The starting design is a 121-residue nanobody set against a RelE/ParE family toxin from a Flavobacterium type II toxin-antitoxin system. Nothing here has been measured: every structure and outcome is a computed prediction.

Target sequence: MIRKVIISSKAQNSLVEIAGYIENKFSVNARIIFMKKFRDSVLIASENPKIFPLSLNDKKLHKCVVTKQTSFLYKFNPTKLEIISIFDTRQNPNKIKKDIK

Starting nanobody: QVQLVESGGGSVQAGGSLRLSCAASGVTSSIADIGWFRQAPGKQREFVAAIDIKRGLPYYADSVKGRFTITRDNAKNTMYLQMDSLKPEDTAVYYCNAMAPQSDGSLYLYWGQGTQVTVSS

Modelled complex:
Amino acid sequence: MIRKVIISSKAQNSLVEIAGYIENKFSVNARIIFMKKFRDSVLIASENPKIFPLSLNDKKLHKCVVTKQTSFLYKFNPTKLEIISIFDTRQNPNKIKKDIK
Amino acid sequence: QVQLVESGGGSVQAGGSLRLSCAASGVTSSIADIGWFRQAPGKQREFVAAIDIKRGLPYYADSVKGRFTITRDNAKNTMYLQMDSLKPEDTAVYYCNAMAPQSDGSLYLYWGQGTQVTVSS
């Protein structure tokens, strides 16, 4: 059973920002590759949310690594998966803690 | 609320073509992002194609690039997957998914029930 996936407004904004950064820094093709990986990762988490570990920063949230640089934090119940934040690990660590509050 | 209904699946000989449709109902605005995944017997579900949320540009898995074309009709809230030059390895259940905005600004991701595509040698 695939859970309903909810992406918060904050996470949506981060996704747009990260994808835009990748496109500008590298290429449109690099952005497309990132988006494929993101959608694949969301599918995996929605089907088997316990497969990814709890976050070191907040033990109530799980962390899925999408690429070397990009991860998302989520929580779940039997019927839904909520993506709380999406971040690039090259970003400021204090921003990551703020996003998960 | 939001419902996705796939259609257009069936059986075809290798080299043939099929067009899948995914109609969305219960949306109050244009779908923000929509795509297709597939699951072959004994394999994990894999990405096939989607339309990029920001630029509205299509993107594809490498295995289907150049053979499949995804398009969207925003007026009908319907997405299409044109599948040409079909191969036996394209045999799978095809699922559409869509992201649709809610009144609080969040995006919900919805799945359809799937439609079977079978490609014979």

Residues are numbered sequentially along each chain, not by an antibody scheme. In CDR3, L107 and L109 pair backbone to backbone with a target strand at I7 and V5. CDR1 and CDR2 face a helical surface, where D33, D52 and R55 form salt bridges with the target's R39, R31 and E23, respectively. Framework residues F37, R45 and W111 gather around the target's L43.

For predicted binding, is Y108E an upgrade or a downgrade? Neither; it is a sideways move. This CDR3 glutamate keeps the tyrosine's contacts with the target's K4 and I6 and adds a salt bridge to K4. Contacts lost elsewhere, including G105's hydrogen bond to target Q12, may offset that gain.

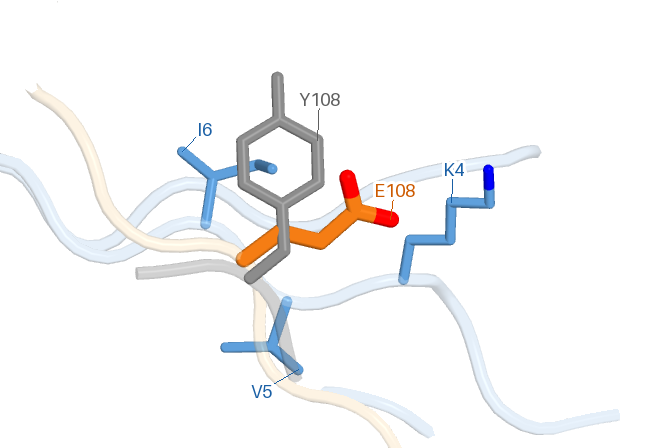
Y108E beside target K4, V5 and I6, with the old side chain gray, the new one orange and target residues blue. Throughout, dashed lines are the polar contacts of just the one model drawn; the text follows the consensus of the predictions, so the two can differ.

With K54L, would the modelled binder hold the target more firmly? No, about as firmly as before. Leucine removes a positive CDR2 charge next to the target's R31 while still touching it, so the repulsion apparently costs little.

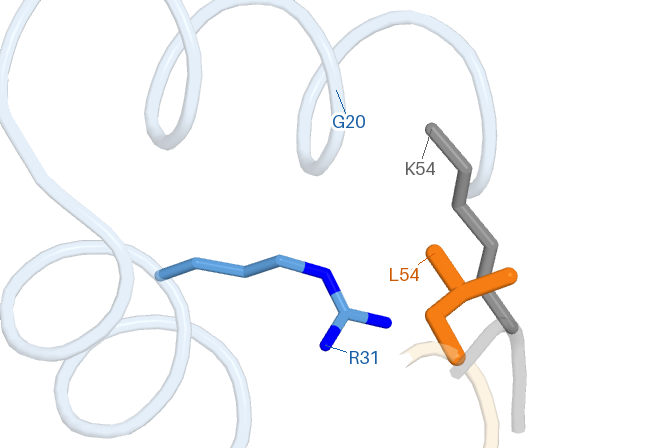
K54L with target G20 and R31.

Would D33E/Y110V be expected to compromise the hold? Unlikely; it probably stays the same. The longer acid in CDR1 keeps the salt bridge to target R39 and rests against it, while the binder's Y59 loses touch with that arginine. In CDR3, valine gives up only a glancing contact with target K4.

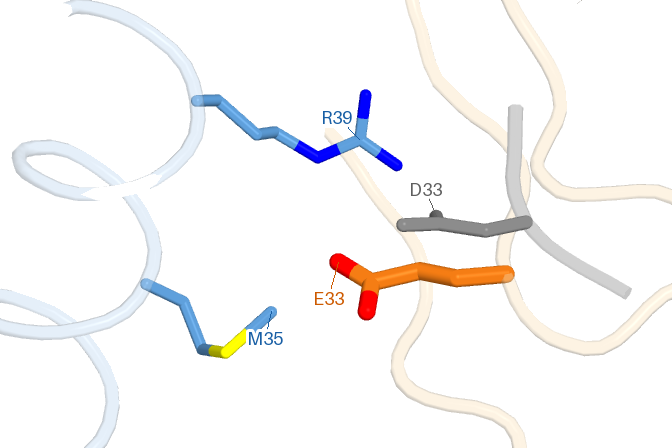
D33E with target M35 and R39.

Is D33E/Y59N a predicted upgrade or downgrade? A downgrade, with no reliable placement on the target. Y59 in CDR2 lies across the target's I32, M35, K36 and R39, a span that small, polar asparagine is unlikely to cover. Since D33E was tolerated in the previous design, suspicion falls on Y59N.

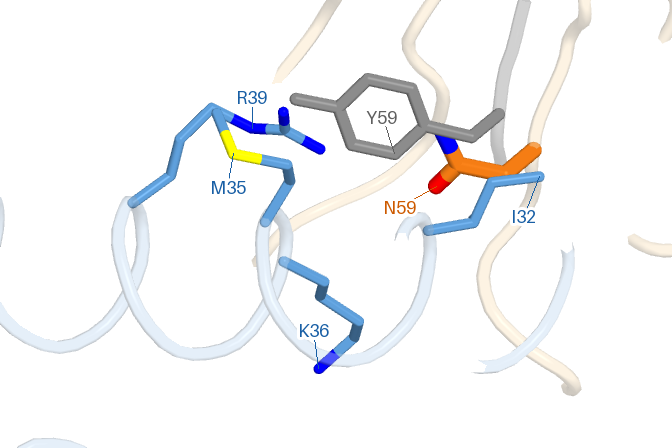
Y59N with target I32, M35, K36 and R39.

Would D33N/G105E give a firmer computed grip? No, a weaker one, and the pose is uncertain. D33N removes the charge paired with target R39. G105E adds a side chain where the CDR3 backbone hydrogen-bonds to target S9 and Q12. Either could be responsible.

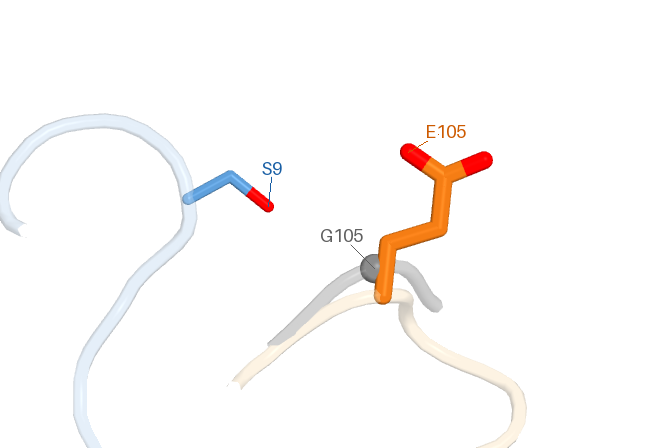
G105E with target S9.

Is D33E/Y108E likely to loosen the modelled hold? No, it comes out about level. Both mutations put glutamate where it could meet a positive target residue, R39 or K4, but the placement is too uncertain to say whether either does.

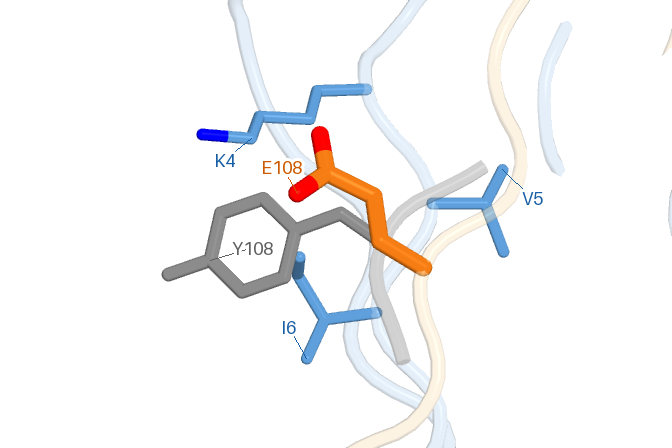
Y108E with target K4, V5 and I6.

Does Y59T/D104S move predicted binding up or down? Down, without a dependable pose. D104 in CDR3 only grazes target S9, whereas Y59 covers a broad stretch of helix. Losing the aromatic ring is again the likelier cause, though the mutations are not separated.

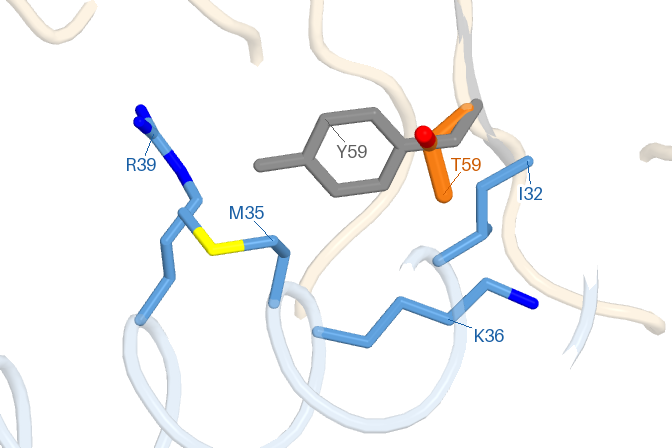
Y59T, laid onto the earlier design's pose, with target I32, M35, K36 and R39.

With D52Y/P58A, is the binder predicted to hold on more firmly? Yes, and this CDR2 pair becomes the running best. Y52 trades the salt bridge to target R31 for a hydrogen bond to E23 and contact with the target's E23, V28, R31 and I32. The binder's D33 now pairs with R31, though a few contacts elsewhere lapse. A tyrosine plausibly suits this mix of greasy and charged surface. Position 58 makes no lasting contact, but may contribute through loop shape.

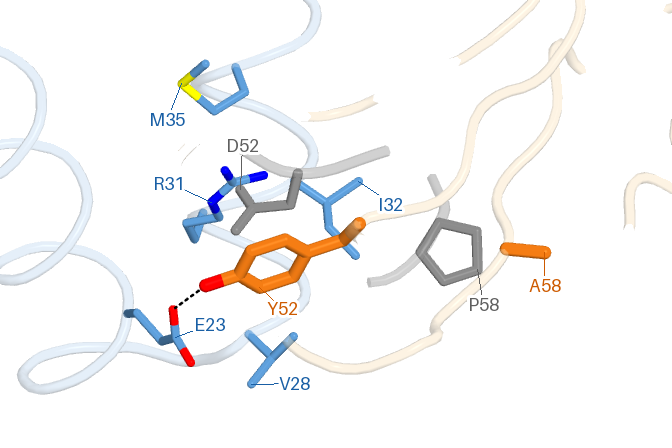
D52Y/P58A with target E23, V28, R31, I32 and M35.

Would adding Y108E to this running best compromise the computed hold? Unlikely; it tightens, and the mutation is carried forward. Glutamate touches target K4 and I6 as tyrosine did, this time without a salt bridge, and the binder's S106 settles against target S8. These contacts do not clearly explain why a previously neutral mutation now helps.

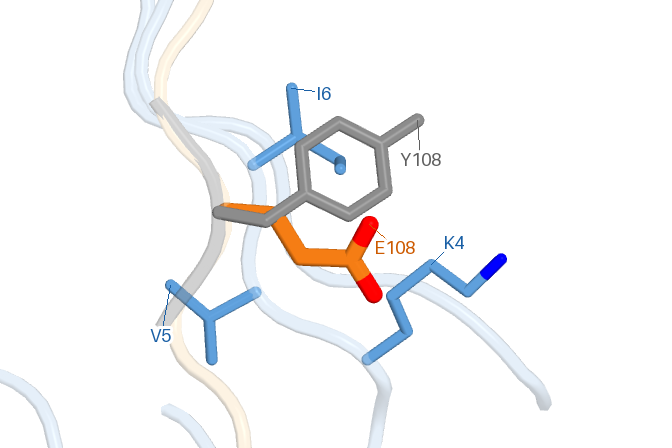
Y108E with target K4, V5 and I6.

For modelled binding, is Y59R a step forward or back? A long step back, with no trustworthy pose. The tyrosine now touches only target I32, yet still seems to matter. Arginine removes the ring and may bring an unwelcome positive charge near the target's K36 and R39.

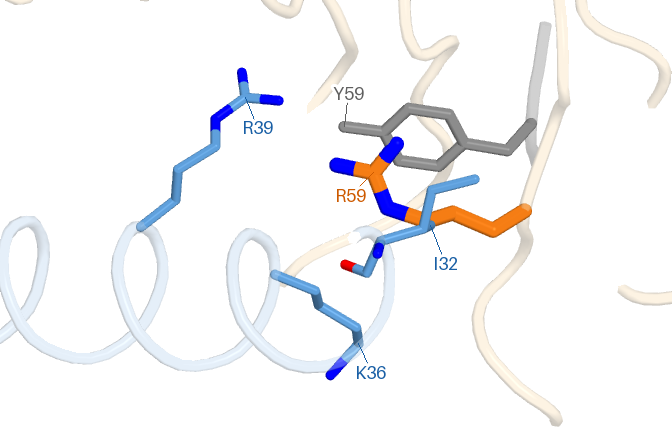
Y59R with target I32, K36 and R39.

Would G105T be expected to strengthen the grip? No, it weakens it greatly. Threonine still hydrogen-bonds through its backbone to target S9, while the binder's S106 leaves target S8 and its L57 reaches target V28. Those shifts hardly explain so large a drop. Together with the G105E design, it suggests the loop needs glycine's small size or flexibility.

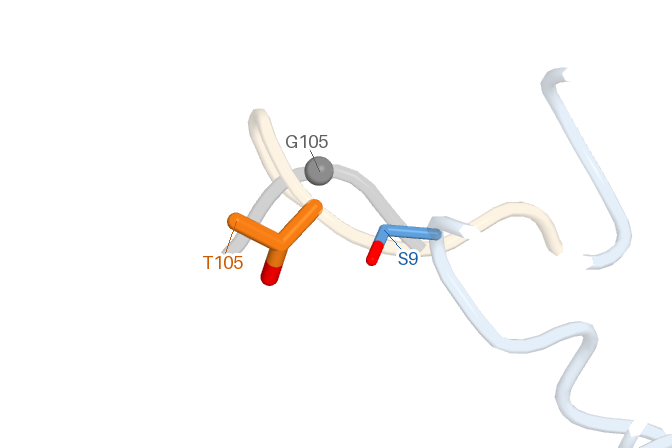
G105T with target S9.

Is G35Y likely to harm the predicted hold? No, it improves it and joins the running best. Glycine at this CDR1 position scarcely reaches target R39, whereas tyrosine lies against it. The binder's M99 and L109 also close on R39, and M99 meets target F38. The ring probably fills a gap, and aromatic faces are good partners for arginine.

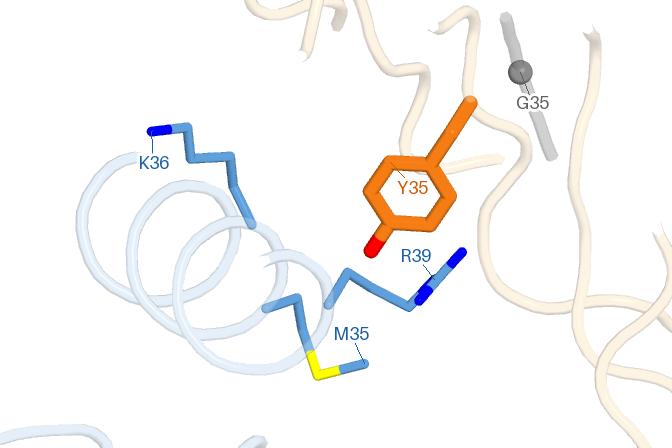
G35Y with target M35, K36 and R39.

Is L57I/M99W an upgrade or a downgrade in the prediction? A downgrade. In CDR2, I57 adds target I32 to its contact with V28. In CDR3, W99 keeps target F38, leaves R39 and reaches V5, I7 and V42. Meanwhile the binder's L109 no longer nestles against target V5 and R39, so the bulky tryptophan may be crowding out a useful neighbor.

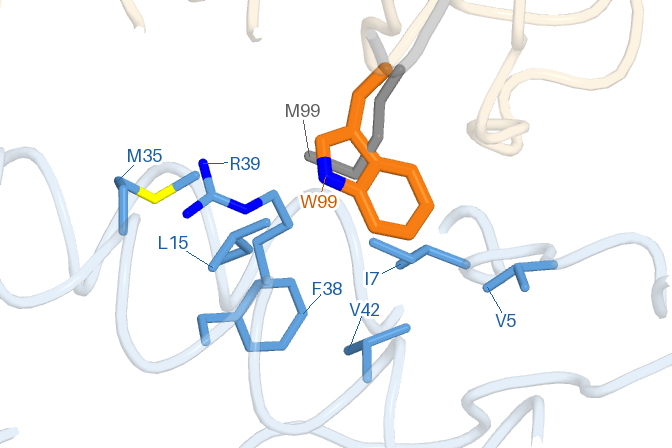
M99W with target V5, I7, L15, M35, F38, R39 and V42.

With D104E/S106A, would the computed hold be firmer? No, much the same. Neither acid at 104 makes sustained contact, and alanine exchanges serine's contact with target S8 for light brushes with I7, S9 and Q12. These CDR3 side chains seem to bear little load.

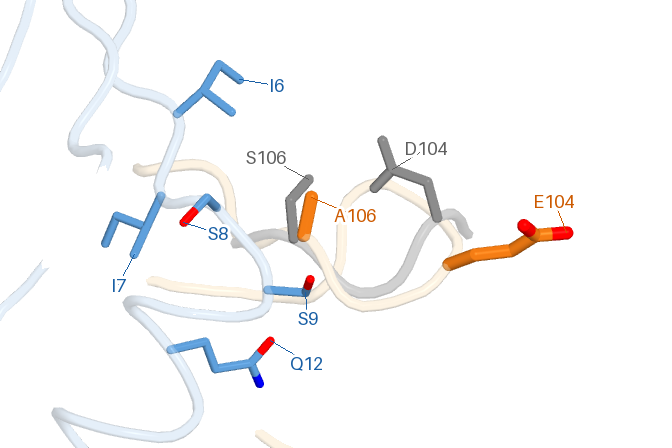
D104E/S106A with target I6, I7, S8, S9 and Q12.

Would A32L/L107F compromise predicted binding? Unlikely; the hold tightens, and both mutations enter the running best. In CDR1, alanine only skims target R31, while leucine reaches the hydrophobic V16. F107 preserves the backbone pairing with target I7 and the contacts with I7 and Q12, and the binder's M99 shifts from target R39 to I7. More buried nonpolar surface is a plausible explanation, but neither mutation can take sole credit.

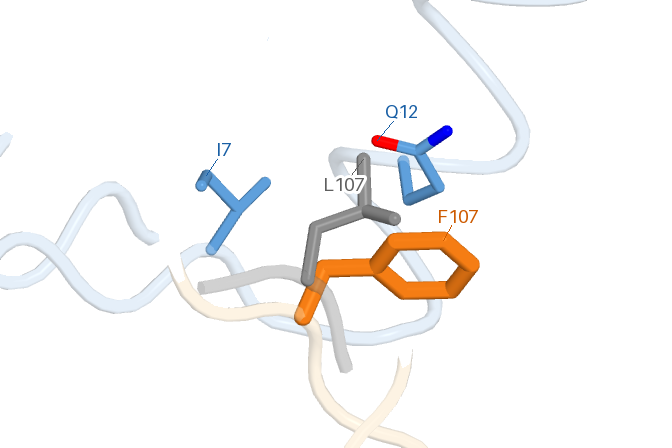
L107F with target I7 and Q12.

Does Y35K raise or lower expected binding? It lowers it sharply, and the complex has no convincing pose. Lysine replaces the ring resting on target R39 with a positive charge, probably adding repulsion while removing packing.

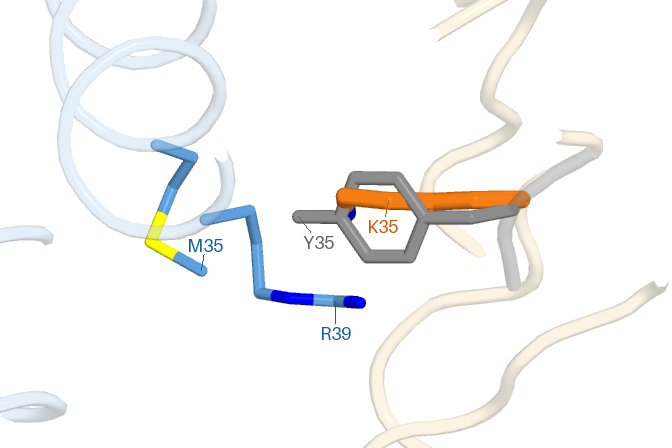
Y35K, laid onto the earlier design's pose, with target M35 and R39.

Would S106G make the modelled binder hold more firmly? No, about as firmly as before. Serine only brushes the target from I6 to S9. Glycine forms a backbone hydrogen bond to S9, and the binder's Q102 reaches target I6, but the running best stands.

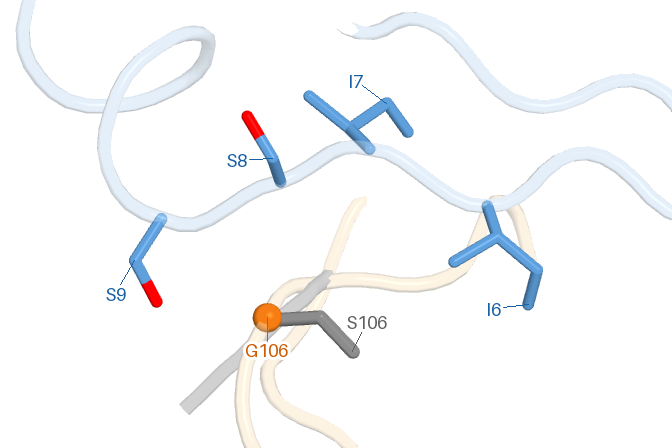
S106G with target I6, I7, S8 and S9.

The best design overall carries A32L/G35Y/D52Y/P58A/L107F/Y108E. It is predicted to bind far better than the start, with a confidently modelled interface.

Final nanobody: QVQLVESGGGSVQAGGSLRLSCAASGVTSSILDIYWFRQAPGKQREFVAAIYIKRGLAYYADSVKGRFTITRDNAKNTMYLQMDSLKPEDTAVYYCNAMAPQSDGSFELYWGQGTQVTVSS

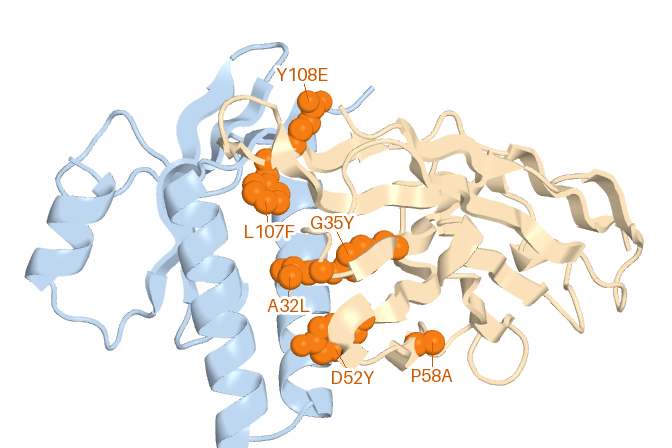
The final complex, with the target pale blue, the binder pale orange and side chains that differ from the start as orange spheres.

The predictions favor a binder that pairs with the target's strand and covers its helical face with aromatic and nonpolar side chains. Along the strand, F107 and L109 hold the backbone pairing with target I7 and V5, and an acid at 108 suits the K4 neighborhood in the improved design. On the helices, the favored residues are tyrosine at 35 against target R39, tyrosine at 52 across E23, V28 and R31, tyrosine at 59 on I32, and leucine at 32 on V16. D33 and R55 supply complementary charges for target R31 and E23, flexible M99 fits among target I7, L15 and F38, and the framework's F37, R45 and W111 keep L43 covered.

The predictions argue against positive charge at binder positions 35 and 59 and against replacing G105. More tentatively, they disfavor small polar residues at 59 and tryptophan at 99. The substitutions tried at 54, 106 and 110 make little predicted difference.